# A nanobody against Ccel_0587, mutation by mutation

Our target is the bacterial UPF0291 protein Ccel_0587: MEKSRIERLNELAKKAKSGSLTSSELAERDKLRKEYIEAFRANLKATLDNTVIVDADGNRKSLRKDN

Here is the starting nanobody, numbered sequentially along its chain: EVQLVESGGGLVQPGGSLRLSCAASGFDFDDYHMYWVRQAPGKGLEWVATILDEGDVTYYVDSVKGRFTISRDNAKKSLYLQMNSLRAEDTAVYYCARTDSSDIYDSDADRWFLYRGQGTLVTVSS

Here is the predicted structure of the unmutated complex.
């Protein structure tokens, strides 16, 4: 999913949470969100392989790669 | 201050159920995707489940599908994990975690940091 579309999705999501969207904006947000969800699902393993867990003290540990 | 506090762990027999809770404070909970991760004794950290910010989309590691249910209540700033049909291999410290992003939706190319709480111990034993 292109970065410009992710940025637009974030703009619409923030607007929806602080106010209301027009019907055109709502349709655009729903379309972009569906695209994001499909990309997120397709990339989930790769994302998890690059994930680092941080505790309250700032200690860092990677997730197990076979998940 | 950002805080995640897990609770609901305990000792349970195989086949039993537990419900874990995570209370969130110090941040706008409904702007964040949430995660459960776990660490079995002497093992590395394992991802368990993910729920998106609106609570409508969930993902699970294959070993827990059909047994665990992740949910959230954004009004109560709380994350949950309903664990059914528990097995000995589910014994672990369970952590709730959130993303470190300032945006609700992240790009898919970056290294991801998740911040976790102190954890709650689940022991599944006869």

Every structure here, and every gain, loss or lack of change in binding, is a computational estimate rather than a measurement.

## CDR3 along the target's helices and strand

We begin with two mutations in the nanobody's CDR3, Y105→Q and F113→W, and the pair is predicted to bind worse than the start. Y105 lies against target L9, N10, R33 and Y36, with hydrogen bonds to N10 and R33, while F113 covers target V52, V54 and R60. One ring disappears and the other grows. The variant has no reliable pose, and we cannot separate the two effects.

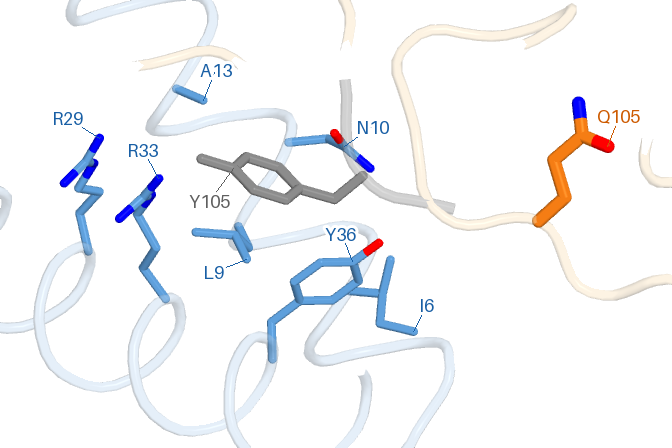
Y105→Q laid onto the earlier pose near target L9, N10, R33 and Y36, with the old side chain gray, the new one orange and target residues blue. Throughout, dashed lines are the polar contacts of just the one model drawn; a bond that most other predictions lack is treated as absent in the text.

Back at the start, we take L114→H alone. It is predicted to bind far worse. This CDR3 leucine rests on target T51 and I53 while its backbone pairs with the target's strand at V52 and V54. The variant cannot be placed with confidence, but a polar ring plausibly suits the greasy surface of I53 poorly.

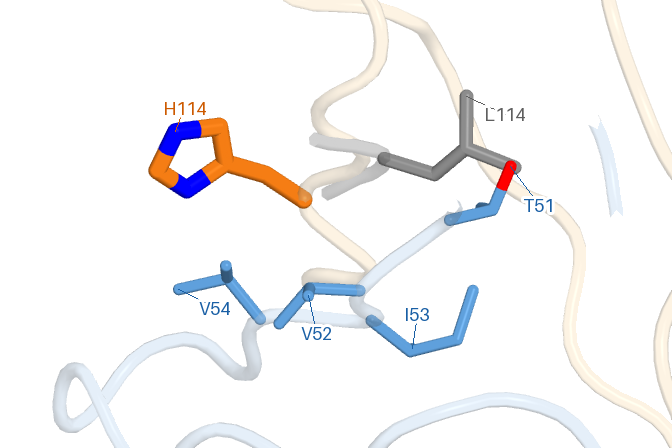
L114→H laid onto the earlier pose, beside target T51, V52, I53 and V54.

## CDR2 and CDR3 around the target's middle helix

Now to CDR2, where V57→A is predicted to bind about as well as the start. Valine touches target I37, and the smaller alanine still reaches it, so the extra methyl groups seem dispensable. Some contacts shift elsewhere without a net benefit, and we keep valine.

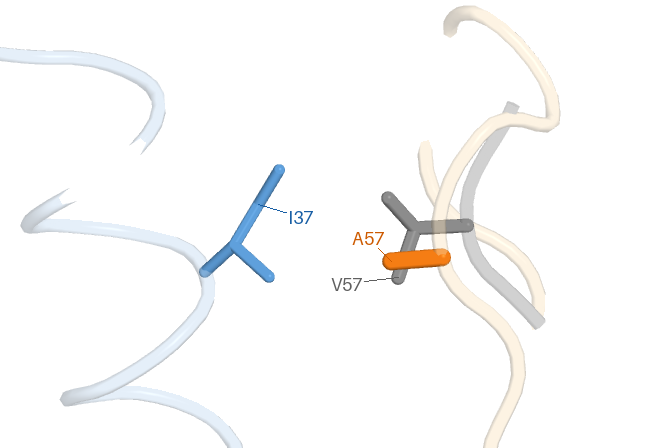
V57→A next to target I37.

The next step combines W112→R with L114→F in CDR3, and predicted binding gets worse. Both positions keep their backbone hydrogen bonds to the target, and phenylalanine meets target T51 and I53 as leucine does. Arginine, however, gives up the tryptophan's packing against target F40, T47 and T51. The cost could come from that loss, from the added bulk at 114, or from both.

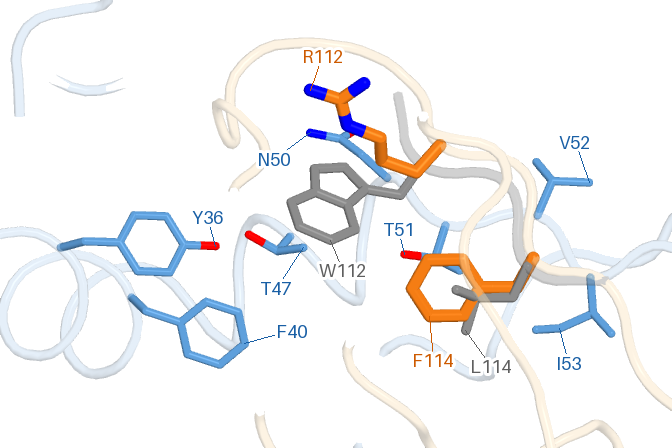
W112→R and L114→F among target F40, T47, T51 and I53.

With Y105→D on its own, the nanobody is predicted to bind far worse. No dependable pose emerges, so we reason from what tyrosine does. A negative charge might look attractive near target R33, but aspartate is probably too short and polar to replace a ring that also lies against target L9 and Y36.

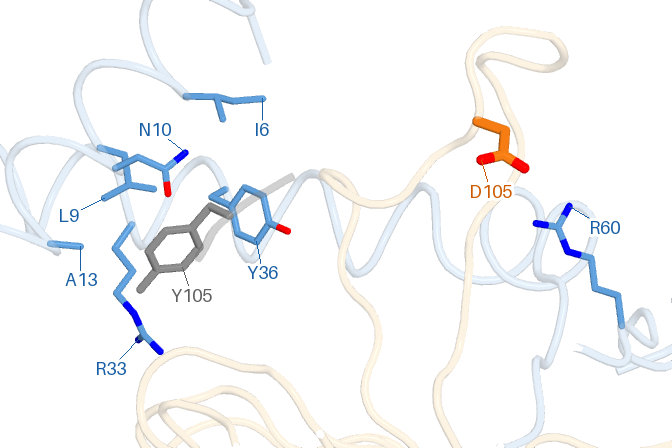
Y105→D laid onto the earlier pose, near target L9, N10, R33 and Y36.

In CDR2, E54→Q is predicted to bind better, and it replaces the start as the best design so far. Glutamate forms salt bridges with target R29 and R33; glutamine gives them up and simply leans on R33. Elsewhere, binder H33 gains a hydrogen bond to target Y36, while some contacts with target K17 and I37 drop away. Exposed salt bridges often contribute little, and with binder D53 and D56 already paired with R33, another acid may be surplus.

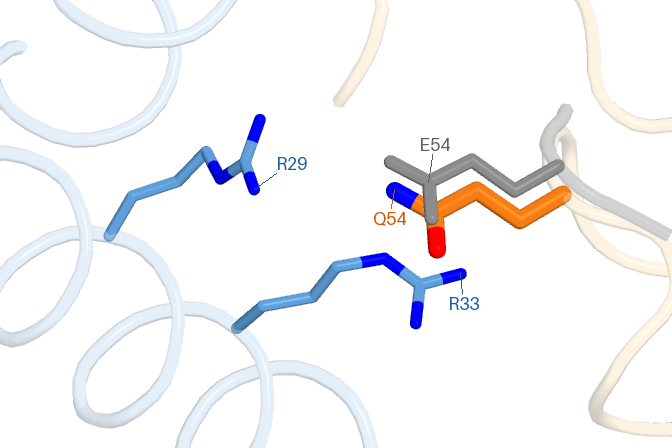
E54→Q beside target R29 and R33.

Carrying Q54 forward, we add D53→E and W112→R. Predicted binding is essentially unchanged, and neither mutation is kept. The longer acid in CDR2 preserves the salt bridge to target R33. Arginine loses touch with target T51 but retains T47 and the backbone bonds to N50 and V52. This suggests that the interface can manage without tryptophan at 112.

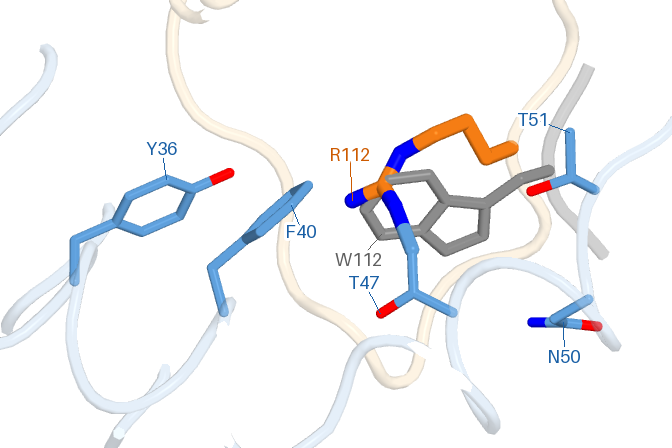
W112→R near target T47, N50 and T51.

## From one end of CDR3 to the other

This step introduces two tryptophans, D103→W and F113→W, and the result is predicted to bind far worse than the best design so far. Position 103 stays against target N10 but loses its salt bridge to K14. At 113, the larger ring meets the same target residues, V52, V54 and R60. The lost charge pair is a reasonable suspect, though we never see either mutation alone.

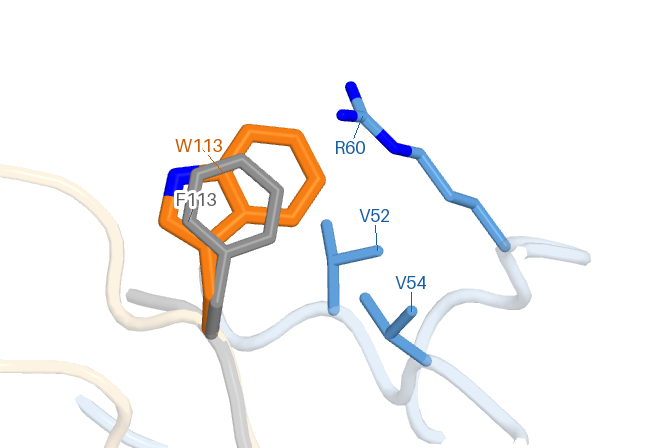
F113→W against target V52, V54 and R60.

Next come I104→L and Y115→V, which together are predicted to bind far worse. Beforehand, I104 hydrogen-bonds through its backbone to target N10, and Y115 sits on target V54. Afterwards, the pose is too uncertain to read. Valine may be too small to stand in for the ring, or leucine may reshape the loop.

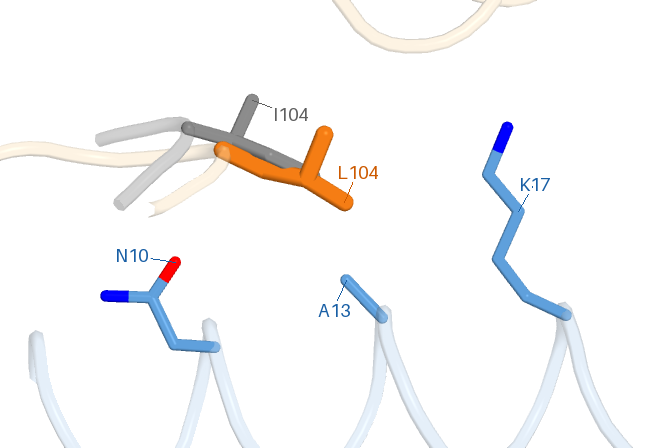
I104→L near target N10, A13 and K17.

Pair D100→M with W112→R, and the design is predicted to bind better. Aspartate at 100 has no lasting contact with the target, whereas methionine reaches target V54, and binder Y115 shifts from V54 to target D55 and A56. Arginine keeps the tryptophan's contacts with target T47 and T51, along with the backbone pairing. Covering a valine with a flexible, nonpolar side chain is an appealing explanation, but the gain belongs to the pair. Both join Q54 in the best design so far.

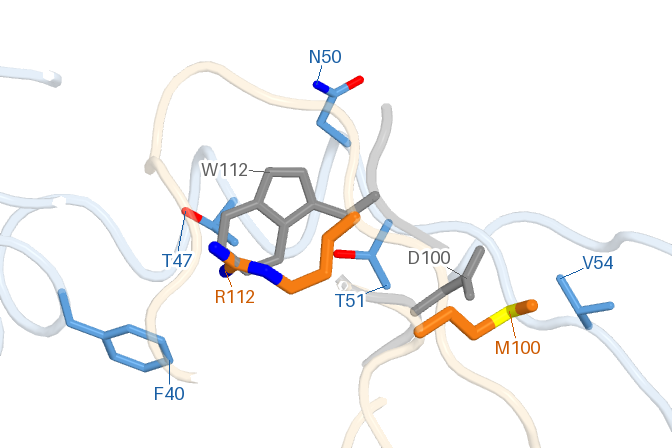
D100→M and W112→R, with target T47, N50, T51 and V54.

## The tyrosines of CDR2 and CDR3

On that background we make D53→Y and Y59→N in CDR2. The variant is predicted to bind far worse. D53 supplies a salt bridge to target R33, and Y59 spreads across target F40, R41 and L44. We have no trustworthy new pose, but the mutations remove a matching charge and a broad ring, and either loss could matter.

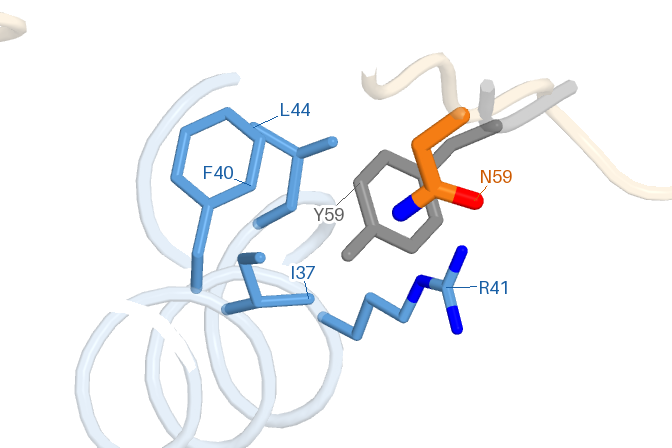
Y59→N beside target I37, F40, R41 and L44.

What about Y105→W? It is predicted to bind much worse. Tryptophan still touches target L9, N10, R33 and Y36, but the tyrosine's hydrogen bond to R33 is gone, and CDR2 loses contacts with target R33, F40 and L44. The larger ring may be nudging the neighbouring loop aside. Taken with the glutamine and aspartate variants, this suggests a site suited to tyrosine's size and hydroxyl together.

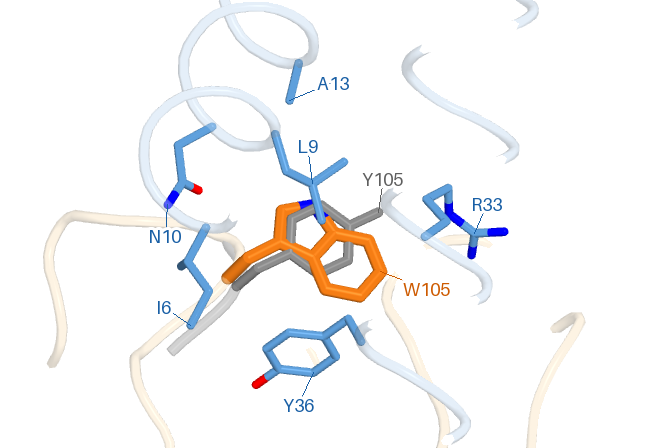
Y105→W among target L9, N10, R33 and Y36.

Further along CDR3, Y115→D makes predicted binding far worse. Tyrosine lies over target D55 and A56, while aspartate only grazes target V54. We probably pay both for losing the ring's surface and for bringing a negative charge near the target's own D55.

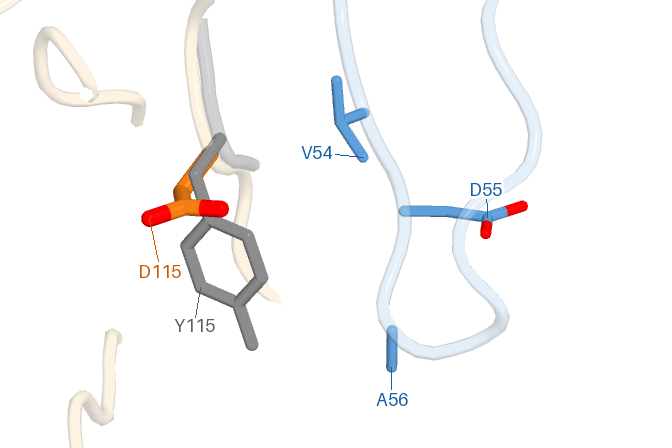
Y115→D near target V54, D55 and A56.

## CDR1 and the target's first helix

Over in CDR1, D31→G is predicted to bind worse than the best design so far. Aspartate nestles against target K17 and forms a salt bridge with it; glycine, with no side chain, hardly reaches the lysine. Unlike the acid at binder position 54, this one appears to earn its place, although glycine may also loosen the loop.

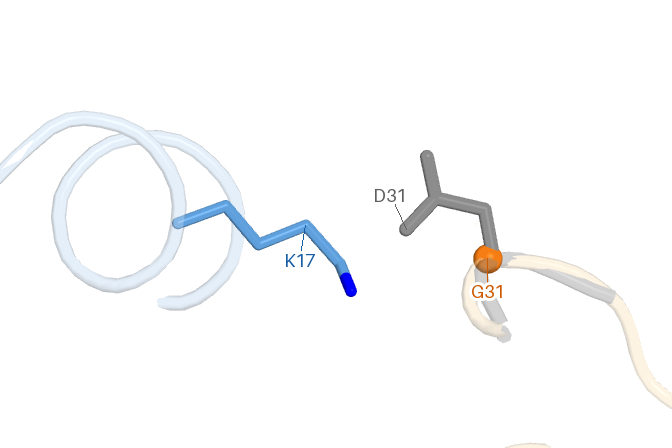
D31→G beside target K17.

## The target's strand and the adjoining helix

We return to CDR3 with I104→T and R112→I, and the design is predicted to bind about the same. Position 104 keeps its hydrogen bond to target N10, understandably, since that bond comes from the backbone. Isoleucine at 112 holds on to target T51 and the backbone pairing but loses T47. Neither mutation goes forward.

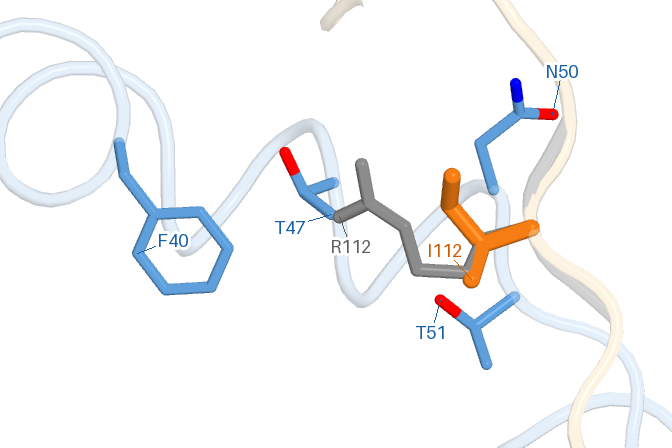
R112→I near target T47, N50 and T51.

The next step is L114→I, which is predicted to bind far worse. Leucine's contacts with target T51 and I53 give way to a complex with no well-defined pose. The two side chains are isomers, so hydrophobicity alone seems insufficient. Isoleucine branches closer to the backbone and may fit poorly where the strands pair.

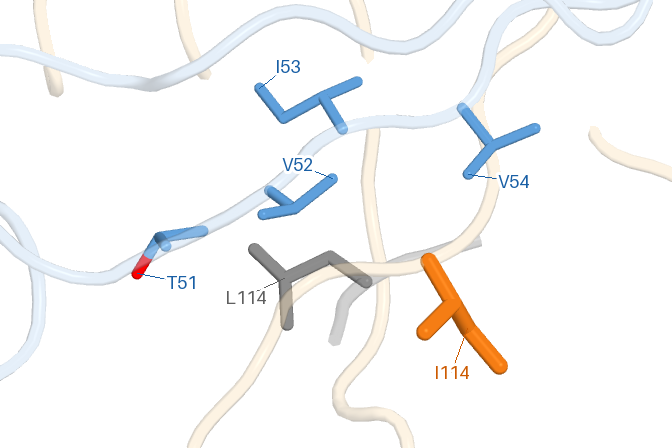
L114→I alongside target T51, V52, I53 and V54.

In CDR2, L52→F gives a design predicted to bind worse. Leucine touches target F40, and phenylalanine extends that reach to Y36 and I37. Meanwhile, binder T50 loses its own contact with F40, so the ring may be crowding its neighbours. Notice that touching more of the target need not mean fitting it better.

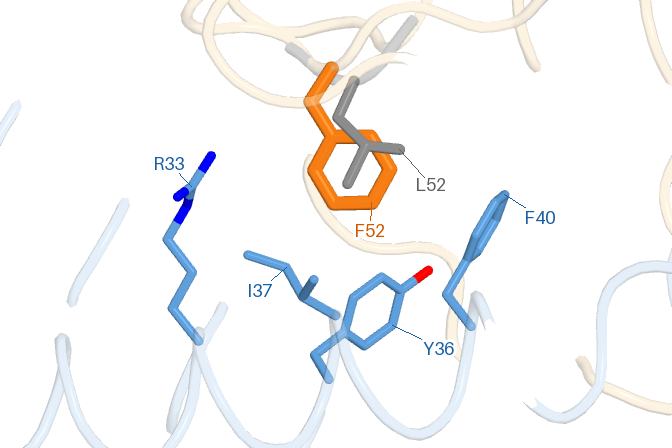
L52→F among target R33, Y36, I37 and F40.

Now take R112→L by itself. It is predicted to bind better and becomes the best design so far. Leucine touches target T47 and T51 and keeps the backbone bonds to N50 and V52, just as arginine does, while binder D108 loses contact with target N43. The contacts therefore do not explain the gain. Perhaps a compact, uncharged side chain is easier to bury here.

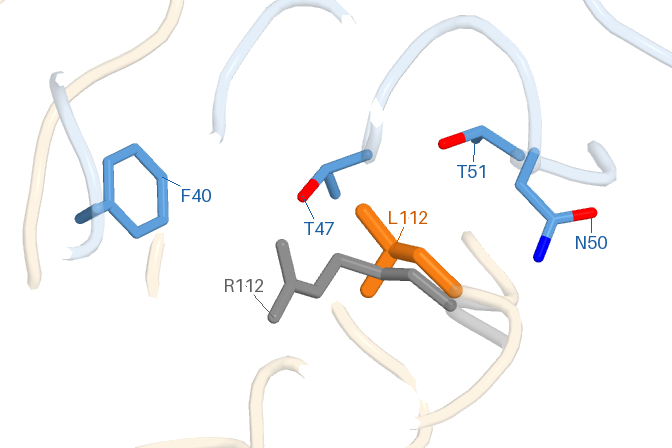
R112→L near target F40, T47, N50 and T51.

With L112 in place, D56→A and L114→M are together predicted to bind far worse. Alanine removes a CDR2 salt bridge to target R33, while methionine retains leucine's packing and backbone bonds along the strand. Interactions with target K14, Y36 and D55 also disappear elsewhere, which hints at a wider shift. Either mutation could be responsible, and we keep neither.

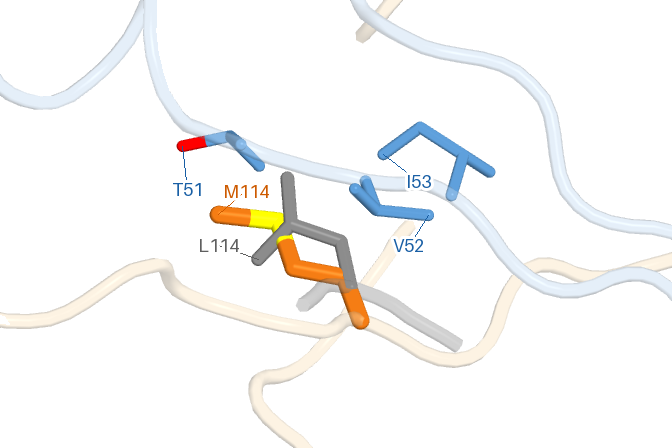
L114→M beside target T51, V52 and I53.

## The interface as a whole

The best design overall carries E54→Q, D100→M and W112→L, the last reached by way of arginine. It is predicted to bind far better than the start, and its interface is modelled with confidence.

Here is its sequence: EVQLVESGGGLVQPGGSLRLSCAASGFDFDDYHMYWVRQAPGKGLEWVATILDQGDVTYYVDSVKGRFTISRDNAKKSLYLQMNSLRAEDTAVYYCARTMSSDIYDSDADRLFLYRGQGTLVTVSS

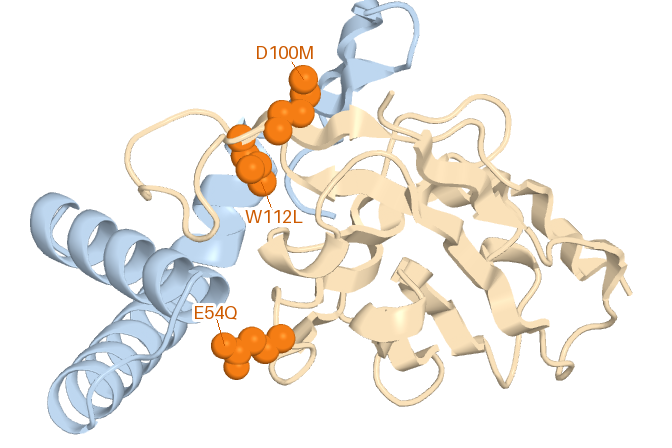
The final complex, with the target pale blue, the binder pale orange and the side chains that differ from the start as orange spheres.

So what does this target want? Along its strand, the predictions favor a binder whose backbone at 112, 114 and 116 pairs with target N50, V52 and V54. They favor leucine at 112 and especially at 114, with F113 and Y115 alongside. Methionine at 100 covers target V54, though its benefit is seen only in a paired mutation.

On the helices, the predictions favor binder Y105, packed among target L9, N10 and Y36 and hydrogen-bonded to R33, and the modest bulk of binder L52 against target F40. Binder Y59 and the unvaried framework W47 extend that cover to target L44 and L48. The target's basic residues are met by acids: D31 for K17, D103 for K14, and D53 and D56 for R33. Of these acids, only D31 is tested alone, and at binder position 54 neutral glutamine is preferred.

The predictions argue against replacing Y105, even with tryptophan, against a polar ring or early branching at 114, against an acid at 115, against phenylalanine at 52 and against removing the side chain at 31. Throughout, they appear to reward a side chain that fits its site more than one that merely adds bulk or charge.